Substitutions in a minibinder against a bacterial YCII-related domain

The target, a bacterial YCII-related domain-containing protein: MKVIKKTFILLFDPGPNWDEKKEVEEQDYWDKHAKFIDKLFTKGKVVITGPIIHYDRIVIIYDAKDESEIRITFKDDPFIKNGILYLESVMEWNIRLDQRDK

The starting minibinder, 72 residues long: DEELREMQRMARREGVRFIMEVRRAGEEGASEEDQEKAARLKPLVMQLIQAELDGDEAAARRLVAEIARVLQ

Predicted structure:
């Protein structure tokens, strides 16, 4: 039996411990956060991710069963646990075209 | 349900904004009152974020109200 996946847009905004003088890769807990994200990428859950240029906002395109799975998963994100980022929005989208998927 | 989500967004956004504005201003640029408010807000915002991830609506409502009172 195959579980039908949905694709979500996740928006993360700076939390109370975000350092405005640093890029995302320079924030406290970056190494632990990067490992957390790398595992999800290897599993095929994180599809595309990166900071928005000129904004202190991070986007993750994420495959999951539902929003509940996402919230449970990201409780363990070192950036979330330590107030560097917070999950502002979870939005399911219907991908009509994807030039990068071959 | 929907109303609570909007109140949560406002509390998080305004709380984080205030904390960062005080931090940006520094000790010479921010009043002692504002520094005390920021110090009070930080743990409340952190707790609100955690309550939202846990789905704890009662805690979230309490924390939204408390954050609003500090910001007033």
């Amino acid at each position: 039996m195959k579980v039908i996946k949905k694709t979500f847009i996740l928006l993360f905004d700076p939390g109370p411990n975000w350092d405005e003088k640093k890029e995302v890769e320079e924030q406290d807990y970056w190494d632990k956060h990067a490992k957390f994200i790398d595992k999800l990428f290897t599993k095929g859950k994180v599809v595309i991710t990166g900071p928005i240029i000129h904004y202190d906002r991070i986007v993750i395109i994420y495959d999951a069963k539902d929003e509940s799975e996402i919230r449970i998963t990201f409780k363990d994100d070192p950036f979330i646990k330590n107030g560097i980022l917070y999950l502002e929005s979870v939005m399911e989208w219907n991908i009509r075209l994807d030039q990068r998927d071959k | 349900d929907e109303e609570l989500r909007e109140m949560q967004r406002m509390a998080r956004r305004e709380g984080v904004r205030f904390i960062m504005e005080v931090r940006r201003a520094g000790e010479e640029g921010a009043s002692e009152e504002d520094q005390e408010k920021a110090a009070r807000l930080k743990p409340l915002v952190m707790q609100l974020i955690q309550a939202e991830l846990d789905g704890d609506e009662a805690a979230a409502r309490r924390l939204v109200a408390e954050i609003a009172r500090v910001l007033q």

The site on the target comprised a loop from G15 to E20, strand residues including Y86 and E88, and a neighboring surface bearing R71, K75, N82 and G83. The binder's first helix faced the loop and strand, while its second ran from the loop toward R71 and K75. Every structure, and every gain, loss or tie in affinity described here, was a computational estimate rather than a measurement.

The first design combined V16Q and M46Y, and its predicted affinity stood far below that of the running best, the starting binder. Binder V16 had rested against target G15, and binder M46 against target P16, N82 and G83. The variant could not be placed on the target with confidence. A longer, polar glutamine and a bulky, stiff tyrosine could each have disturbed a close fit.

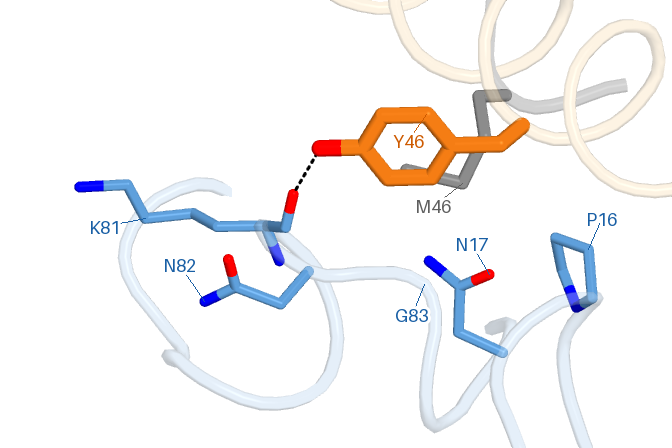
M46Y is shown near target P16, N82 and G83, with the old side chain in gray, the new one in orange and the target's residues in blue. Throughout, dashed lines are the polar contacts of just the one model drawn; only those that persist from model to model count as bonds in the text.

M20F, K42R and L53E together left the binder much weaker in the prediction. In the running best, M20 lay against target W18 and E20, K42 touched target P16 and hydrogen-bonded to N17, and L53 leaned on target R71 and K75. No reliable complex emerged, and with changes spread across the site, none could be singled out.

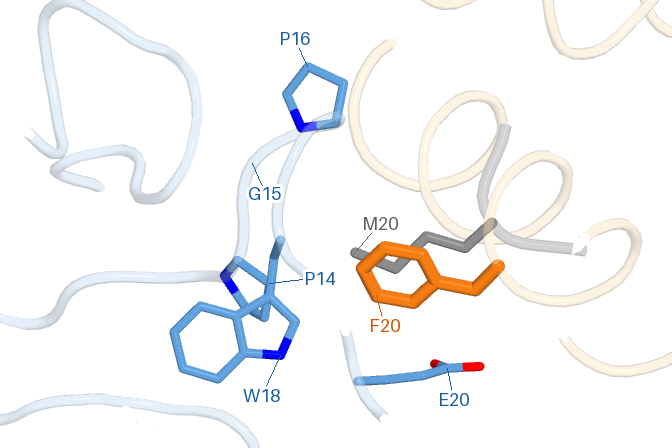
M20F is shown beside target G15, W18 and E20.

Once I19T, R24Q and M46K were introduced, the binder became a far weaker one by computation. Binder I19 had only grazed target P16, but R24 had formed a salt bridge with target E20, which neutral glutamine cannot do. Lysine at 46 also brought a charge to the uncharged patch of target P16, N82 and G83. Either might have mattered, though the binding arrangement was too uncertain to tell.

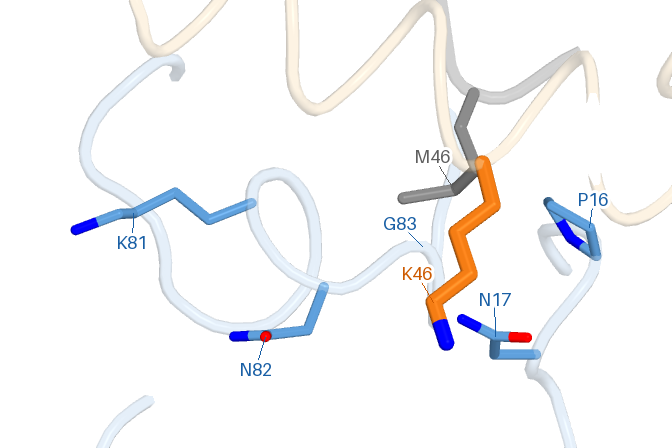
M46K is shown near target P16, N82 and G83.

With the introduction of V16Y and M20F, the modelled interaction weakened sharply. Both put aromatic rings into the first helix, where valine had met target G15 and flexible methionine had met target W18 and E20. No dependable placement was found. Crowding against the loop was a plausible cause, but the share of each ring remained unknown.

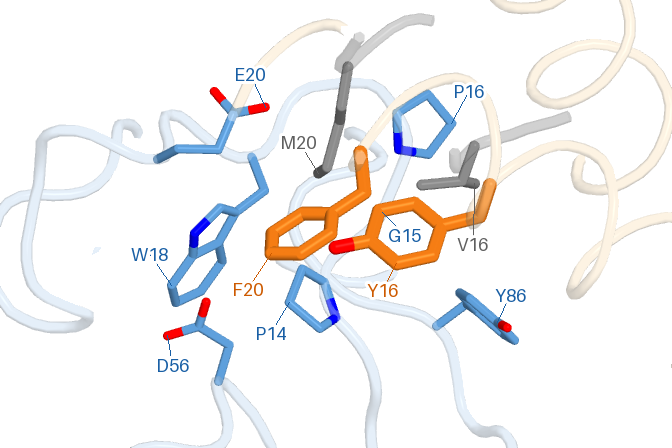
V16Y and M20F are shown with target G15, P16, W18, E20 and Y86.

With R13K, R23E and L53A in place, the binder appeared to underperform the running best by a wide predicted margin. Binder R23 had donated hydrogen bonds to the backbone of target P16 and W18; glutamate could not, and it set a negative charge near target D19. Alanine at 53 scarcely reached target K75, where leucine had covered both R71 and K75. Lysine at 13 gave up the arginine's faint contact with target Y86 and E88, and binder K42 lost its hydrogen bond to target N17. The changes at 23 and 53 seemed the likelier culprits.

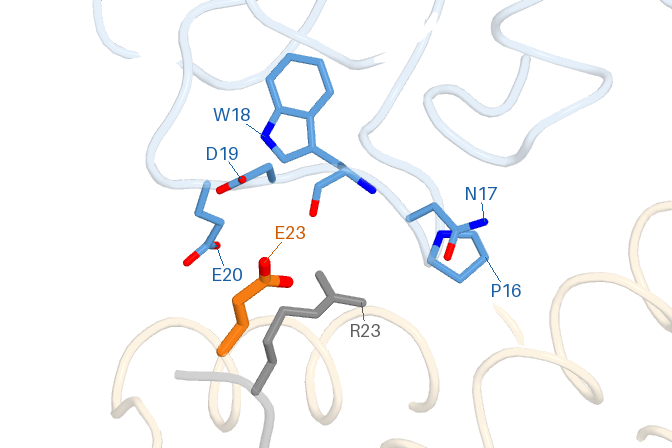
R23E is shown beside target P16, W18 and D19.

Computed affinity after D54S stood far below that of the running best. The aspartate had formed a salt bridge with target K75, whereas the serine made no lasting contact. Other contacts moved too: target E20 exchanged binder M20 and R24 for R23, binder L53 came away from target R71, and binder I49 gained contact with target P16. The cost may have reflected this wider rearrangement as much as the missing charge.

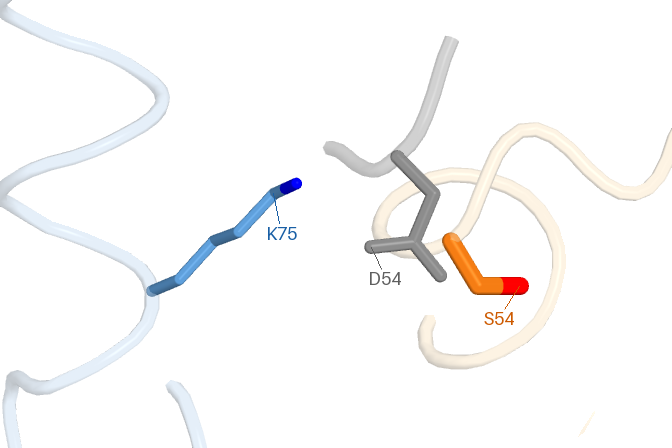
D54S is shown with target K75.

D1S and R13M left the binder a stronger one in the prediction, and this design became the running best. Position 1 made no consistent contact with the target before or after. At 13, arginine had brushed target Y86 and E88, and methionine brushed only Y86. Elsewhere, binder R5 gained a salt bridge with target E67. That might have helped, but the substituted residues' own contacts did not explain the gain.

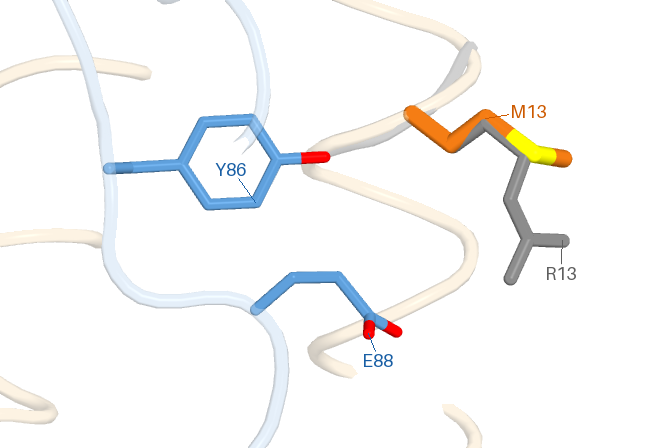
R13M is shown near target Y86 and E88.

Once L53D was introduced, the binder was predicted to become far weaker. Leucine had lain against target R71 and K75, and with aspartate there was no trustworthy model of the complex. An acid beside basic residues may look attractive, but arginine and lysine also have long hydrocarbon stems. Leucine probably packed against those, an inference consistent with the poor showing of the earlier designs containing L53E and L53A.

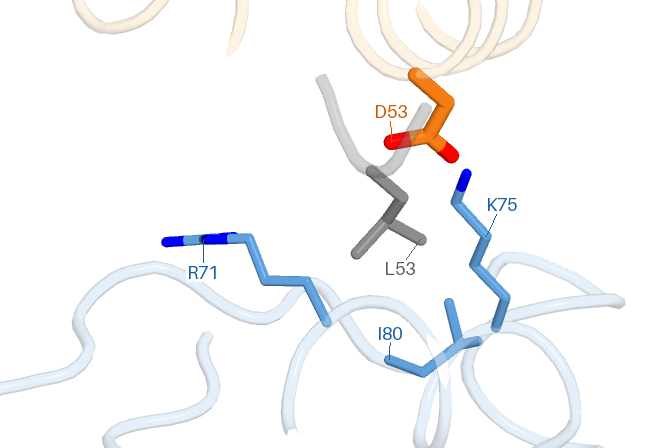
L53D is shown near target R71, K75 and I80.

When D54S was introduced again, now alongside S1 and M13, the computed interaction persisted essentially unaltered, and the substitution was not kept. The salt bridge with target K75 again disappeared, leaving the serine in marginal contact, but this time the rest of the interface held. The bridge therefore seemed dispensable in this background, a reminder that one substitution can fare differently in closely related binders.

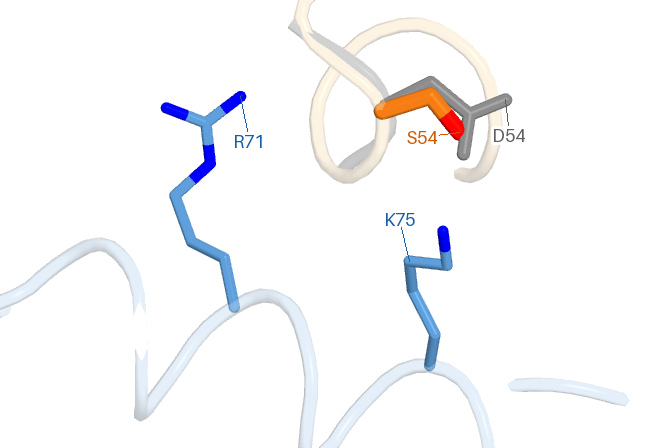
D54S is shown with target R71 and K75.

With K42Q, E52L and L53T in place, the binder appeared to fall far short of the running best in predicted affinity. Lost were the lysine that touched target P16 and hydrogen-bonded to N17, a glutamate at the fringe of target R71, and the leucine against target R71 and K75. The variant's position was unresolved. Small, polar threonine fitted the emerging pattern at 53, although it was not tested alone.

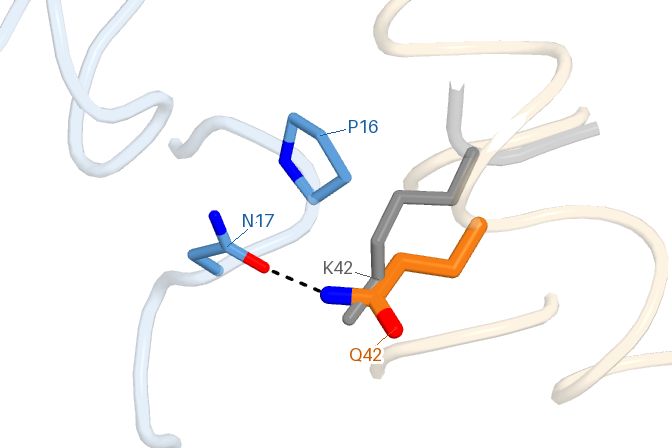
K42Q is shown beside target P16 and N17.

Predicted affinity after V16L and M46T stood far below that of the running best. Leucine added bulk where valine had met target G15, while threonine shortened the side chain that had spanned target P16, N82 and G83. Either could have spoiled the fit, and no convincing complex was available to separate them.

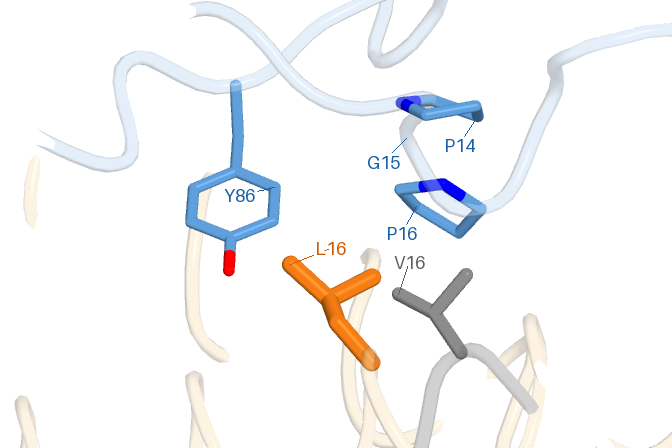
V16L is shown with target G15, P16 and Y86.

R5K, M20F and M46E left the binder much weaker by computation, with no well-defined position on the target. Binder R5 had paired with target E67 while lying near the like charge of R71, and lysine preserved that charge. Phenylalanine again replaced the methionine against target W18 and E20, and glutamate placed an acid where M46 had met target P16, N82 and G83. These latter two were the more drastic changes chemically, but neither was isolated.

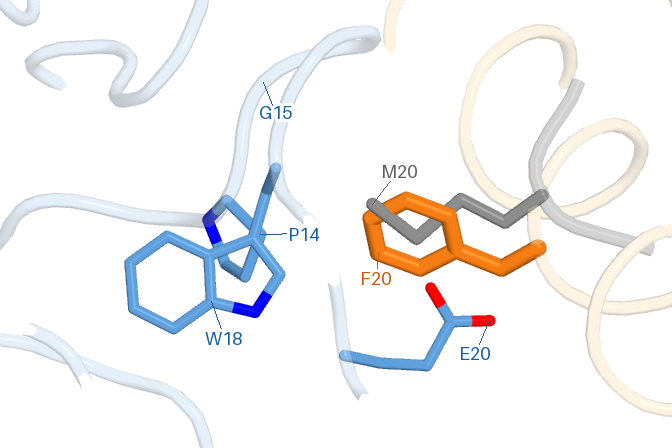
M20F is shown near target P14, G15, W18 and E20.

Once V16L was introduced alone, the binder became far weaker in the model. The leucine actually touched more of the target, reaching P16 and Y86 as well as G15. However, binder M20 lost its hold on target W18 and E20, and binder R5 its salt bridge with target E67. Glycine has no side chain and lets a helix approach closely, so the larger leucine may have propped the helix away, gaining local contact at its neighbors' expense.

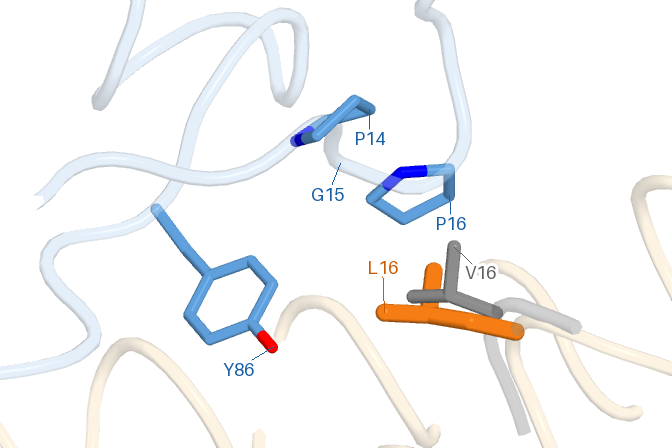
V16L is shown against target P14, G15, P16 and Y86.

Once V16H was introduced, the predicted interaction weakened greatly. The valine's contact with target G15 gave way to a complex that could not be modelled reliably. Histidine, like glutamine, tyrosine and leucine, is larger than valine, so limited room was the simplest explanation covering everything tried here.

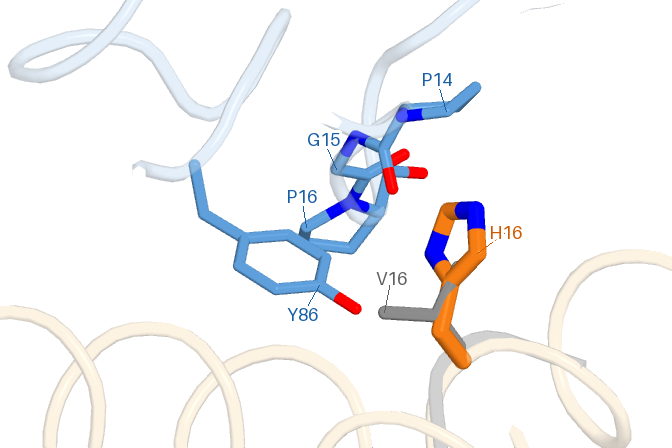
V16H is shown near target G15, P16 and Y86, with the variant laid onto the earlier design's pose.

With R12K, K42I and E52K in place, the binder was predicted to underperform the running best badly. Binder R12 had lain against the ring of target Y86, which suits arginine's flat end group. Isoleucine at 42 could not replace the lysine's hydrogen bond to target N17, and lysine at 52 reversed a charge near target R71. All were plausible costs, but the variant's placement was too doubtful to confirm any.

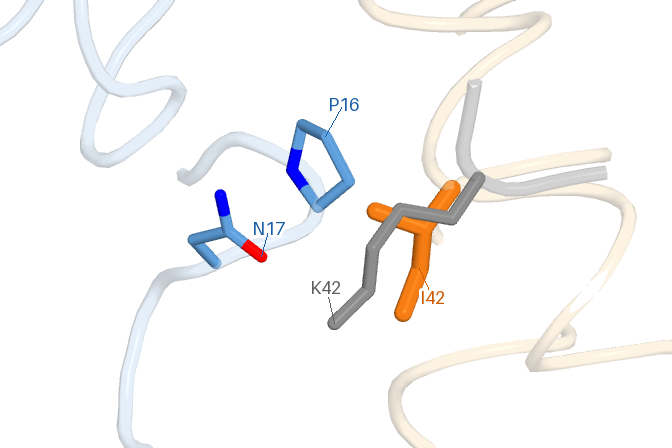
K42I is shown beside target P16 and N17.

Computed affinity after M20Q stood above that of the running best, and the substitution was carried forward. Methionine had simply packed against target W18 and E20. Glutamine kept the E20 contact and hydrogen-bonded to the backbone of target G15 and W18, although binder R23 lost its bond to the backbone of target P16. Loops often expose backbone groups that need partners, and glutamine's amide can both donate and accept hydrogen bonds. That likely explained the gain, and it was something the phenylalanine tried earlier could not offer.

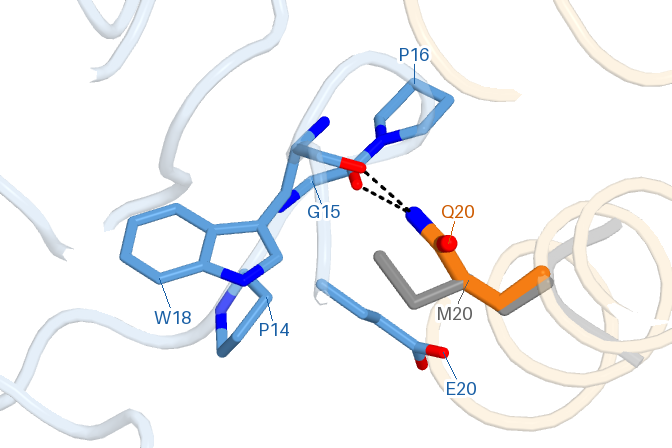
M20Q is shown with target G15, P16, W18 and E20.

R9E, E52R and D54N left the binder far weaker in the prediction. Reversing the charge at 9 removed a salt bridge with target E88, arginine at 52 lost the glutamate's slight contact with target R71, and asparagine at 54 only skimmed target K75. The binder also shifted: R12 traded packing on target Y86 for backbone-mediated hydrogen bonds with Y86 and E88, and V16 left target G15 and P16 as I19 moved onto G15. Since this lineage had tolerated losing the charge at 54, the reversals seemed more suspect.

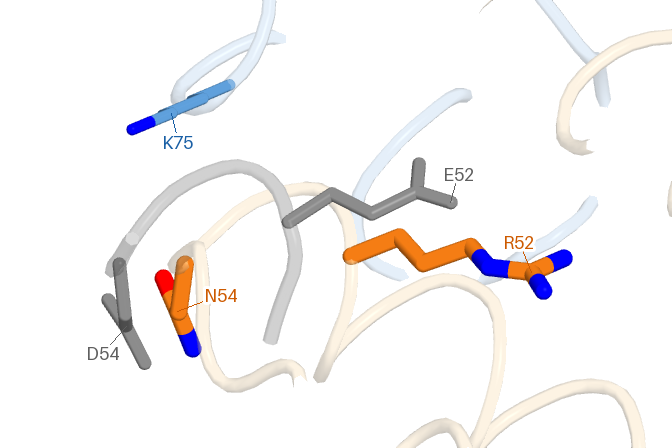
D54N and E52R are shown with target K75, with the old binder laid onto the new pose.

Once I19V, I49V and Q50M were introduced, the binder was predicted to become tighter, and all three were kept. The smaller valines preserved the isoleucines' contacts, 19 with target P16 and 49 with target Y86. Methionine at 50 packed against target K75, which glutamine had hardly reached. Added nonpolar contact with the lysine's stem was an appealing explanation, but the credit belonged to the set.

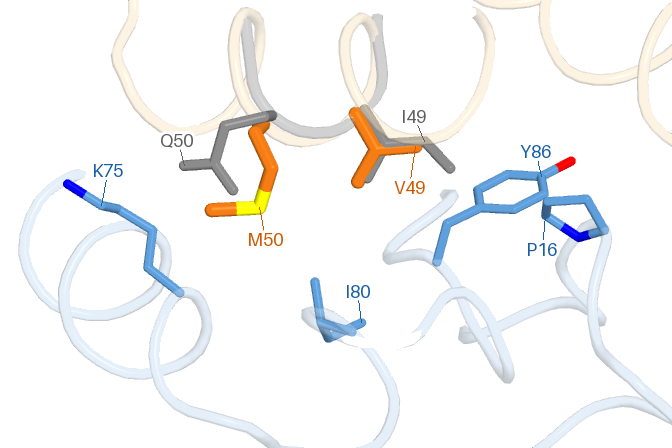
I49V and Q50M are shown with target P16, K75, I80 and Y86.

That design was the best overall. It carried D1S, R13M, I19V, M20Q, I49V and Q50M, had a confidently modelled interface, and was predicted to bind far better than the starting binder.

Its sequence: SEELREMQRMARMEGVRFVQEVRRAGEEGASEEDQEKAARLKPLVMQLVMAELDGDEAAARRLVAEIARVLQ

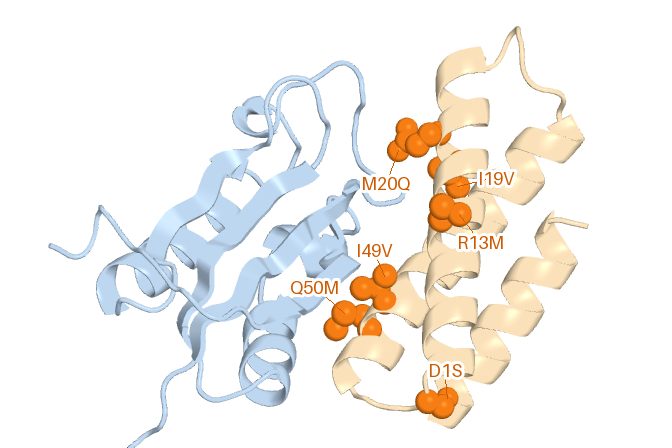
The whole final complex is shown with the target in pale blue, the binder in pale orange and the side chains that differ from the start as orange spheres.

Taken together, the predictions favored a close nonpolar fit around target G15 and P16, with a small valine at binder position 16, supported by V19, V45 and M46. Along the rest of the loop they favored polar partners: binder Q20 and R23 for the backbone, K42 for target N17 and R24 for target E20. Binder R12 and V49 covered target Y86, with R9 and R12 beside the acidic E88, while binder L53 and M50 gave the target's R71 and K75 surface nonpolar contact. The salt bridge from binder D54 to target K75 mattered in one background but not in another.

The predictions most clearly disfavored larger side chains at binder position 16 and aspartate in place of L53. Replacing K42 or M46, placing phenylalanine at 20, and putting acids at 9 or 23 also accompanied large predicted losses, but only in combinations, so these remained less certain warnings.